Researcher: The target is a phosphate acetyltransferase from Hyphomicrobiales, possibly just one domain of it, and the binder is a nanobody.

Target sequence: MRIGARASVSRRFEPAEIAAFHRLAGAPEADASTVPEPLVAGMISHLLGVELPGRGTNYLKQSLDFHHAAPASRALVASVEITRLRPEKHLCDLATTVTCDDGRLIATGRALVYVEDVASREPAPDREAS

Starting nanobody: DVQLVESGGGLVQAGGSLRVSCAASGRTSSLIRMGWFRQAPGKEREFVAAILLIIGIPYYADSVKGRFTISRDSAKNTVYLQMNSLKPEDTAVYYCAASTDTGYVYSSEESSFDYWGQGTQVTVSS

The two are predicted to dock like this:
Amino acid sequence: MRIGARASVSRRFEPAEIAAFHRLAGAPEADASTVPEPLVAGMISHLLGVELPGRGTNYLKQSLDFHHAAPASRALVASVEITRLRPEKHLCDLATTVTCDDGRLIATGRALVYVEDVASREPAPDREAS
Amino acid sequence: DVQLVESGGGLVQAGGSLRVSCAASGRTSSLIRMGWFRQAPGKEREFVAAILLIIGIPYYADSVKGRFTISRDSAKNTVYLQMNSLKPEDTAVYYCAASTDTGYVYSSEESSFDYWGQGTQVTVSS
């Protein structure tokens, strides 16, 4: 695991799946033509816990800015990139994005995660500046 | 508001390599992507490569795929174009361009780029 490492996942959400999410969330009449922000954010959470850093990853902080509504029935691509490693603290910082197959940038953000197994991690590129 | 300054152009033999860079300054926080266009004498300016700044995903014109690599320094608002296996047809003025547009982040159209540098000459001799 090193700075600059990337992972991505592609997925569509169909209106029936979105409607099922709304029913589960107690809002069965909510619009199913766009993908709710929690489902979009869930693509990033899945990617972090499954692919990069993967097993043993725990969220500490996530921030996302949404620039466009995510349309139903179009491929969405979530991507993450390691931007910093602090192995002595078991910390990993990642840049996160979600794009649509029509070129729209749906969301950008970052994640800070705790990674239990850091023995093989690359050193962070910056030393402290204090 | 945003200033783009290219450097690293020059003369190189066919088959050689050259690296150009572009530094962005000013109000750079809204920039979504940066990239390169080129213009040979008597030709229209054409897309070369671009990279999404927050996450380093690049995309390329077909004519340069496999030979050119775009990268960015995530800390410094600087992008680099590594040009390998250069051909005389790569001779052009190379322009840095930047975009704030979130609607077409993989666009190769000139009109989707908001800011432009002054250009740097790359000459490939046979």

Where is the site?

Modeller: It spans target strand residues R6, S79 to E81, A95 to T97, T99, T108 and G109, and loop residues H67, H68 and G103 to L105. The nanobody's CDR2 meets the strands, and its CDR3 mainly the loops. Numbering is sequential along each chain, not by an antibody scheme. Every structure and outcome here is computed, not measured. The starting design is our first baseline, and any mutant that improves on the baseline takes over.

Researcher: What about I55→A with T102→P? CDR2's I55 packs against target S79, V80, E81 and T97. CDR3's T102 rests on target H67 and L105, hydrogen-bonds to H68, and pairs backbones with L105.

Modeller: The calculation strongly disfavors this mutant and finds no reliable pose. Alanine offers less packing surface, and proline lacks a backbone NH, so either could be responsible.

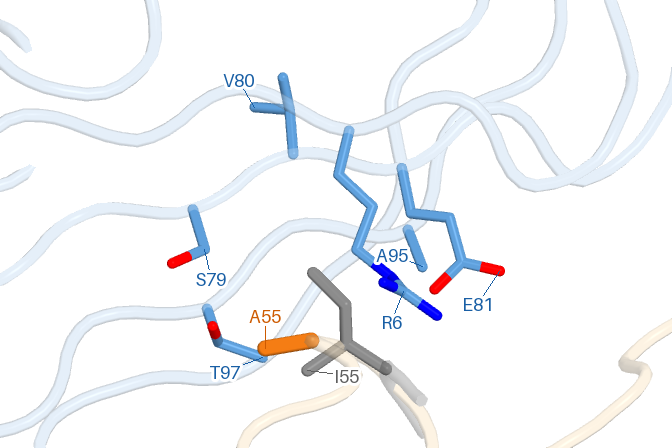
I55→A near target S79, V80, E81 and T97, with the old side chain gray, the new one orange and target residues blue. Here and below, any dashes link polar atoms that lie close in one sampled model; the text counts only contacts that most of the models share.

Researcher: And T102→S alone, at that contact with target H67, H68 and L105?

Modeller: It is heavily disfavored, with no convincing placement. Serine keeps the hydroxyl, so threonine's methyl probably matters, for packing or for holding an extended backbone.

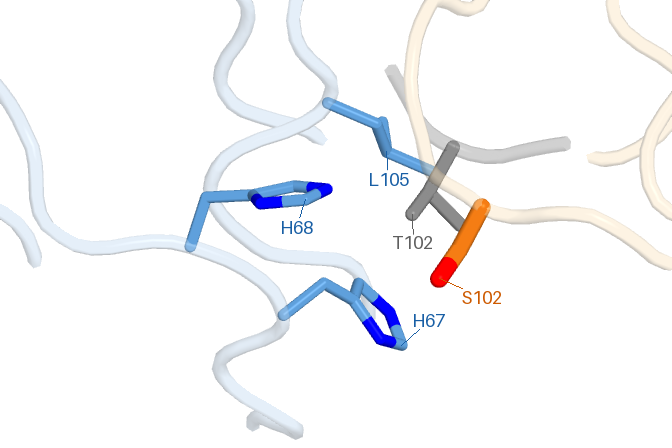
T102→S beside target H67, H68 and L105.

Researcher: Suppose T102→Y comes with G103→Q? That CDR3 glycine only brushes target H68 and D102 to R104.

Modeller: The pair is sharply disfavored, and the pose becomes uncertain. Tyrosine may be too large for threonine's niche, though glutamine's effect cannot be separated.

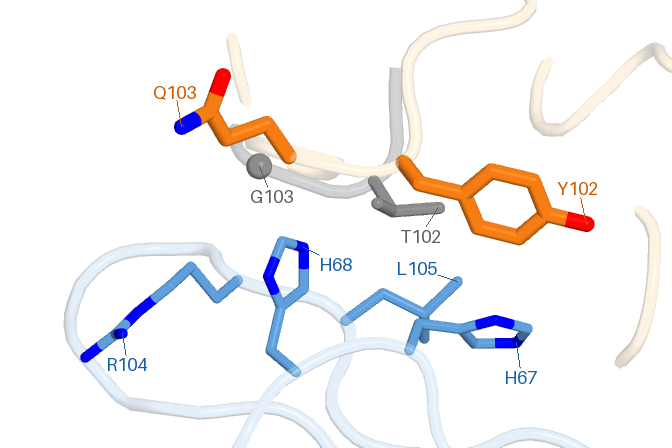
T102→Y and G103→Q near target H67, H68, R104 and L105.

Researcher: How does I55→Y fare, where isoleucine lies on the target strands?

Modeller: The calculation goes strongly against it and gives no dependable complex. The ring probably needs more room than this patch allows.

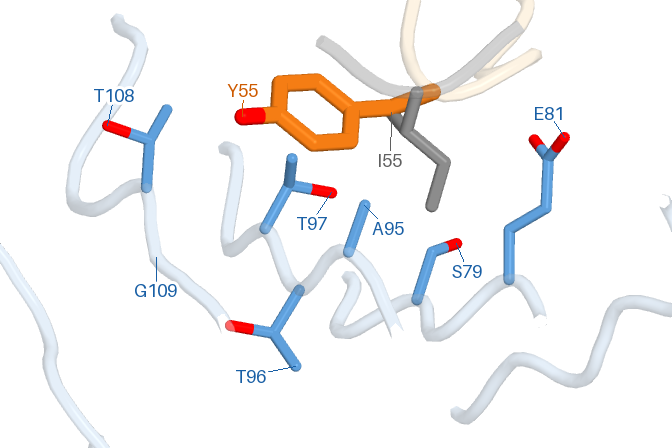
I55→Y over target S79, E81, T97 and T108.

Researcher: What of P58→N with T102→K? CDR2's P58 grazes target R6, while T102 bonds to target H68 and L105.

Modeller: This mutant is also greatly disfavored, with no settled pose. Long, charged lysine seems a poor substitute for compact threonine, but asparagine could contribute.

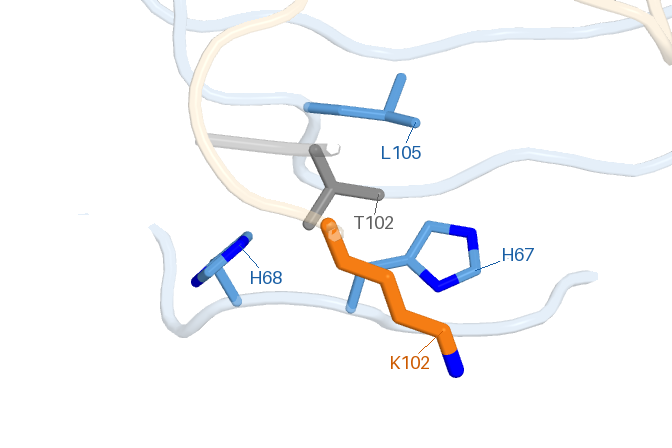
T102→K beside target H67, H68 and L105.

Researcher: Take T102→S with V105→I. CDR3's V105 packs on target L105 and pairs backbones with target G103.

Modeller: They are disfavored by a wide margin, and no trustworthy pose emerges. Serine does that alone, so we learn little about isoleucine.

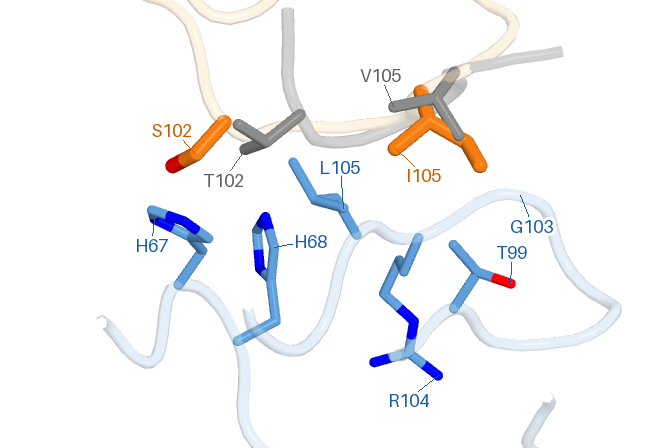
T102→S and V105→I near target H68, G103 and L105.

Researcher: And T102→P with Y104→D? Beyond the threonine's bonds, this involves CDR3's light touch from Y104 on target D102 and G103.

Modeller: The calculation strongly disfavors them and cannot place the nanobody reliably. Proline would plausibly disrupt the backbone pairing with target L105, while aspartate's role is unresolved.

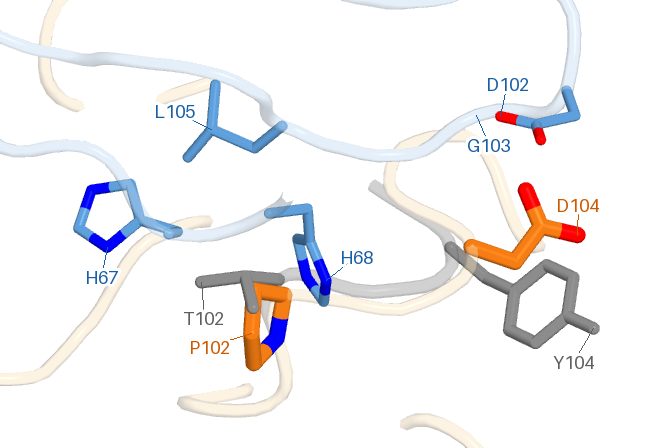
T102→P and Y104→D overlaid on the baseline pose, near target H68, D102 and L105.

Researcher: What happens with I55→V and G103→V, at the strand contact and the glycine skimming the target loops?

Modeller: This mutant is favored and becomes the baseline. V55 packs on target S79, V80 and A95 to T97, and the nanobody's V103 makes a backbone hydrogen bond with target R104, although its V105 stops packing on target L105. The shorter branched side chain may seat better, and replacing glycine may steady CDR3; neither effect is isolated.

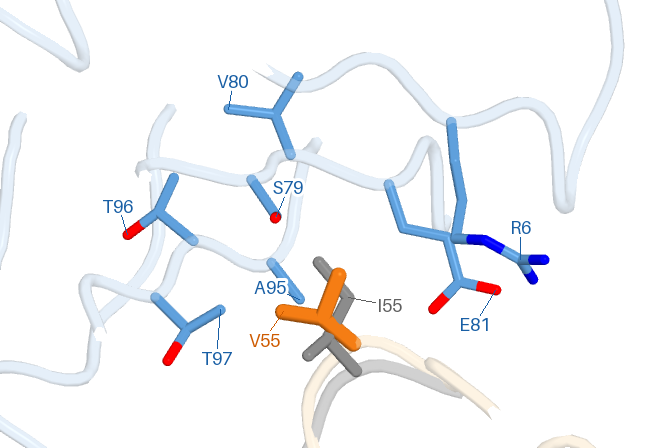
I55→V against target S79, V80, A95, T96 and T97.

Researcher: How about I54→V? That CDR2 isoleucine packs on target T108.

Modeller: The calculation favors it, so the baseline now carries this valine too. It keeps the T108 contact, and the nanobody's G56 regains a backbone hydrogen bond to target E81. Trimming one carbon may let CDR2 settle more closely.

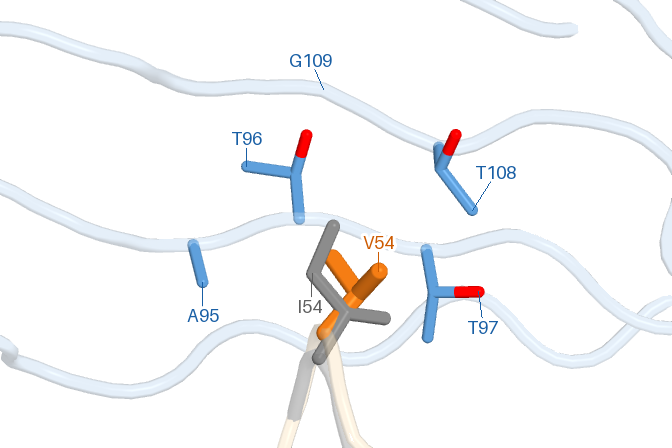
I54→V near target T97, T108 and G109.

Researcher: What does T102→N do to the threonine's hold on target H68 and L105?

Modeller: It is heavily disfavored, with no credible pose. Asparagine can hydrogen-bond, so polarity alone seems insufficient without threonine's branched shape.

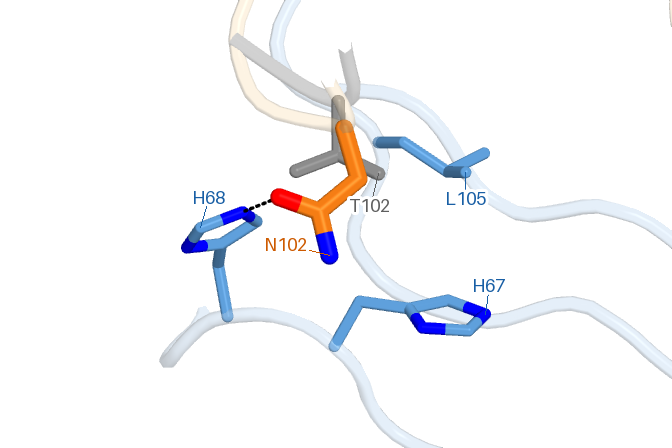
T102→N beside target H67, H68 and L105.

Researcher: Consider G56→F with V105→L. CDR2's G56 hydrogen-bonds through its backbone to target R6 and E81, and V105 pairs with target G103.

Modeller: The calculation comes down hard against them, leaving the pose undefined. Phenylalanine might crowd the CDR2 bonds, or leucine might unsettle the CDR3 pairing.

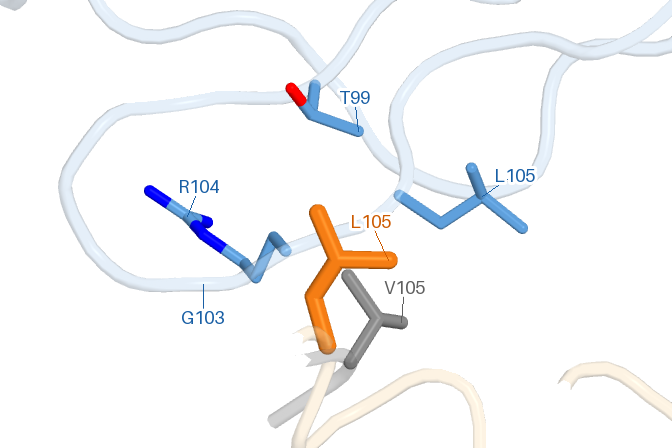
V105→L overlaid on the baseline pose, near target T99, G103 and L105.

Researcher: And G56→R with Y104→I, changing that same glycine and the tyrosine at the edge of target D102 and G103?

Modeller: These are strongly disfavored too, without a reliable complex. Arginine brings bulk and positive charge near target R6, a possible cause, but isoleucine may share the blame.

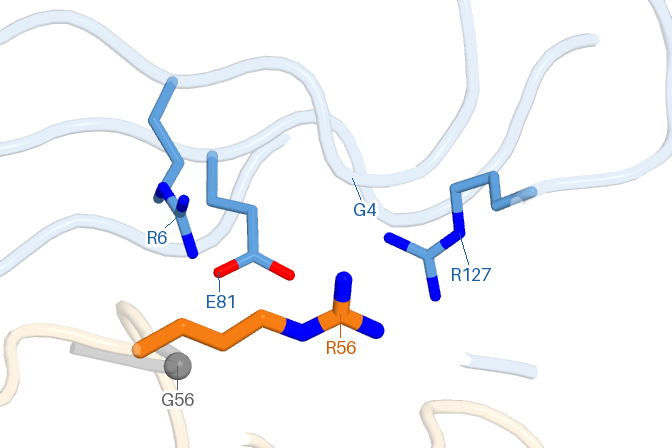
G56→R near target R6, E81 and R127.

Researcher: What about G56→Y by itself, where glycine bonds to target R6 and E81?

Modeller: It is disfavored, though less severely. Y56 keeps the backbone bond to E81 but trades the one to R6 for packing, and the nanobody's Y106 gains a hydrogen bond to target T99. Glycine probably allows a backbone geometry that larger residues strain.

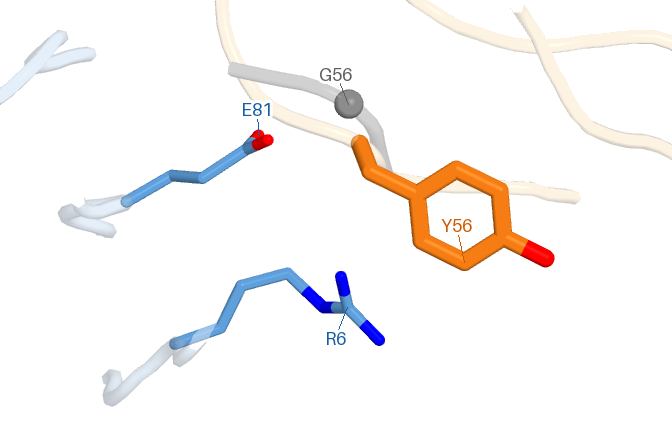
G56→Y beside target R6 and E81.

Researcher: And Y104→R, given the tyrosine's faint contact with target D102 and G103?

Modeller: The calculation disfavors it greatly and yields no dependable pose. The contacts don't explain this, since acidic D102 might have suited arginine.

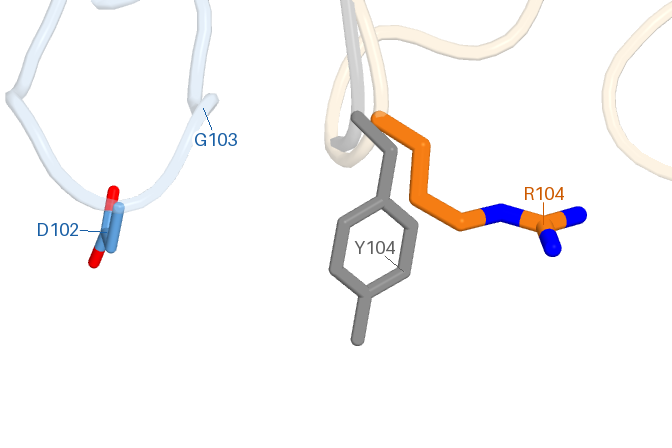
Y104→R overlaid on the baseline pose, near target D102 and G103.

Researcher: What about L52→D with I57→D in CDR2? L52 just reaches target T99, and I57 grazes target R6, S79 and T97.

Modeller: The mutant is strongly disfavored, and its placement is uncertain. Charges here may be costly to shield from water, or may distort the loop.

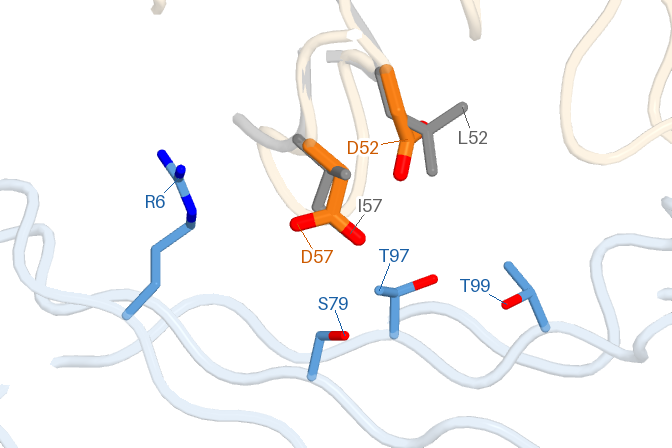
L52→D and I57→D overlaid on the baseline pose, near target R6, S79, T97 and T99.

Researcher: How do P58→I and Y104→D fare? The proline skims target R6, and the tyrosine skims target D102 and G103.

Modeller: The calculation is about neutral, so the baseline stays. I58 makes no lasting contact, and D104 remains peripheral. The nanobody's Y106 gains a hydrogen bond to target T99, while its R72 comes near the like-charged target R6, perhaps offsetting that. Aspartate is tolerated here, which points to proline as the trouble in their earlier pairing.

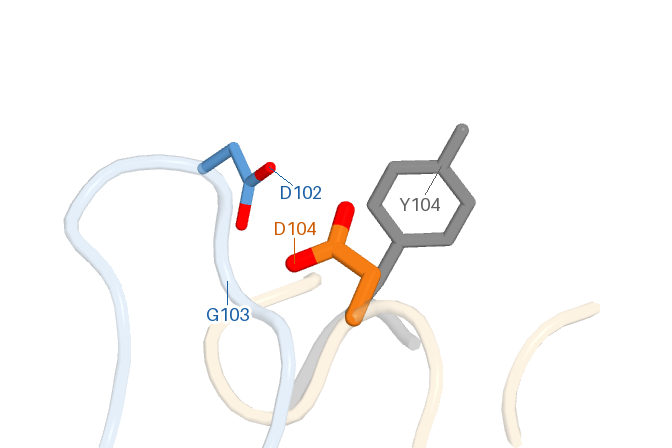
Y104→D beside target D102 and G103.

Researcher: And Y104→N with Y106→F? Y104 has that faint loop contact, and CDR3's Y106 packs on target T99.

Modeller: The calculation favors this pair, and both carry forward. N104 forms a backbone hydrogen bond with target G103 and F106 still packs on T99, while the nanobody's V103 loses its bond to target R104. Asparagine may suit the loop's turn, and the ring at 106 seems to suffice without a hydroxyl, but the credit cannot be divided.

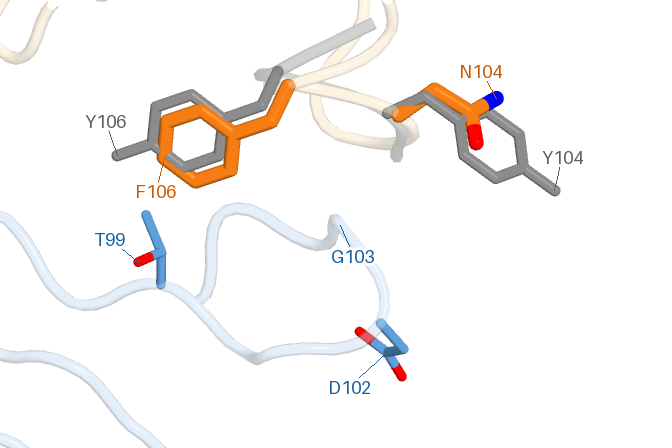
Y104→N and Y106→F near target T99, D102 and G103.

Researcher: Which design is best overall?

Modeller: That one, carrying I54→V, I55→V, G103→V, Y104→N and Y106→F. It is strongly favored over the start, and its interface is predicted with confidence.

Final nanobody: DVQLVESGGGLVQAGGSLRVSCAASGRTSSLIRMGWFRQAPGKEREFVAAILLVVGIPYYADSVKGRFTISRDSAKNTVYLQMNSLKPEDTAVYYCAASTDTVNVFSSEESSFDYWGQGTQVTVSS

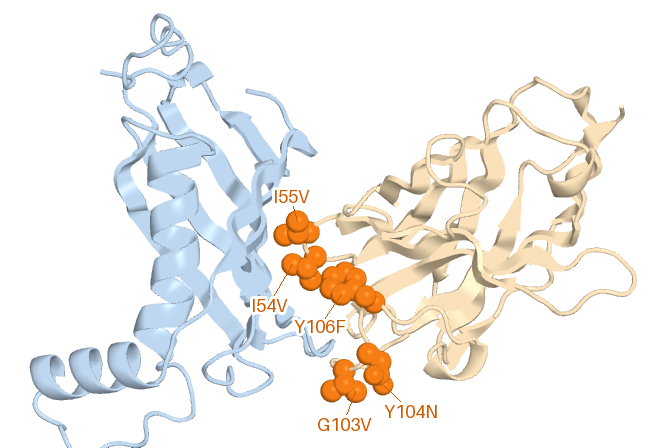
The whole final complex, with the target pale blue, the nanobody pale orange and side chains that differ from the start as orange spheres.

Researcher: So what does this target want from a binder?

Modeller: The predictions favor compact, branched hydrophobic side chains on the target strands: valine at nanobody position 54 against T97 and T108, and at 55 against R6, S79 to E81 and A95 to T97. They favor glycine at 56, bonding to target R6 and E81. Nanobody I57 packs on target S79, framework R72 forms a salt bridge with target E81, and CDR1's I32 covers target L105.

In CDR3 they favor threonine at 102, against target H67, H68 and L105; every mutant that replaces it is strongly disfavored. The preferred loop continues with V103, then N104 and V105 pairing backbones with target G103, and an aromatic ring at 106 on target T99. The predictions argue against bulky side chains at nanobody positions 55 and 56, arginine at 104, and aspartates at 52 and 57 together.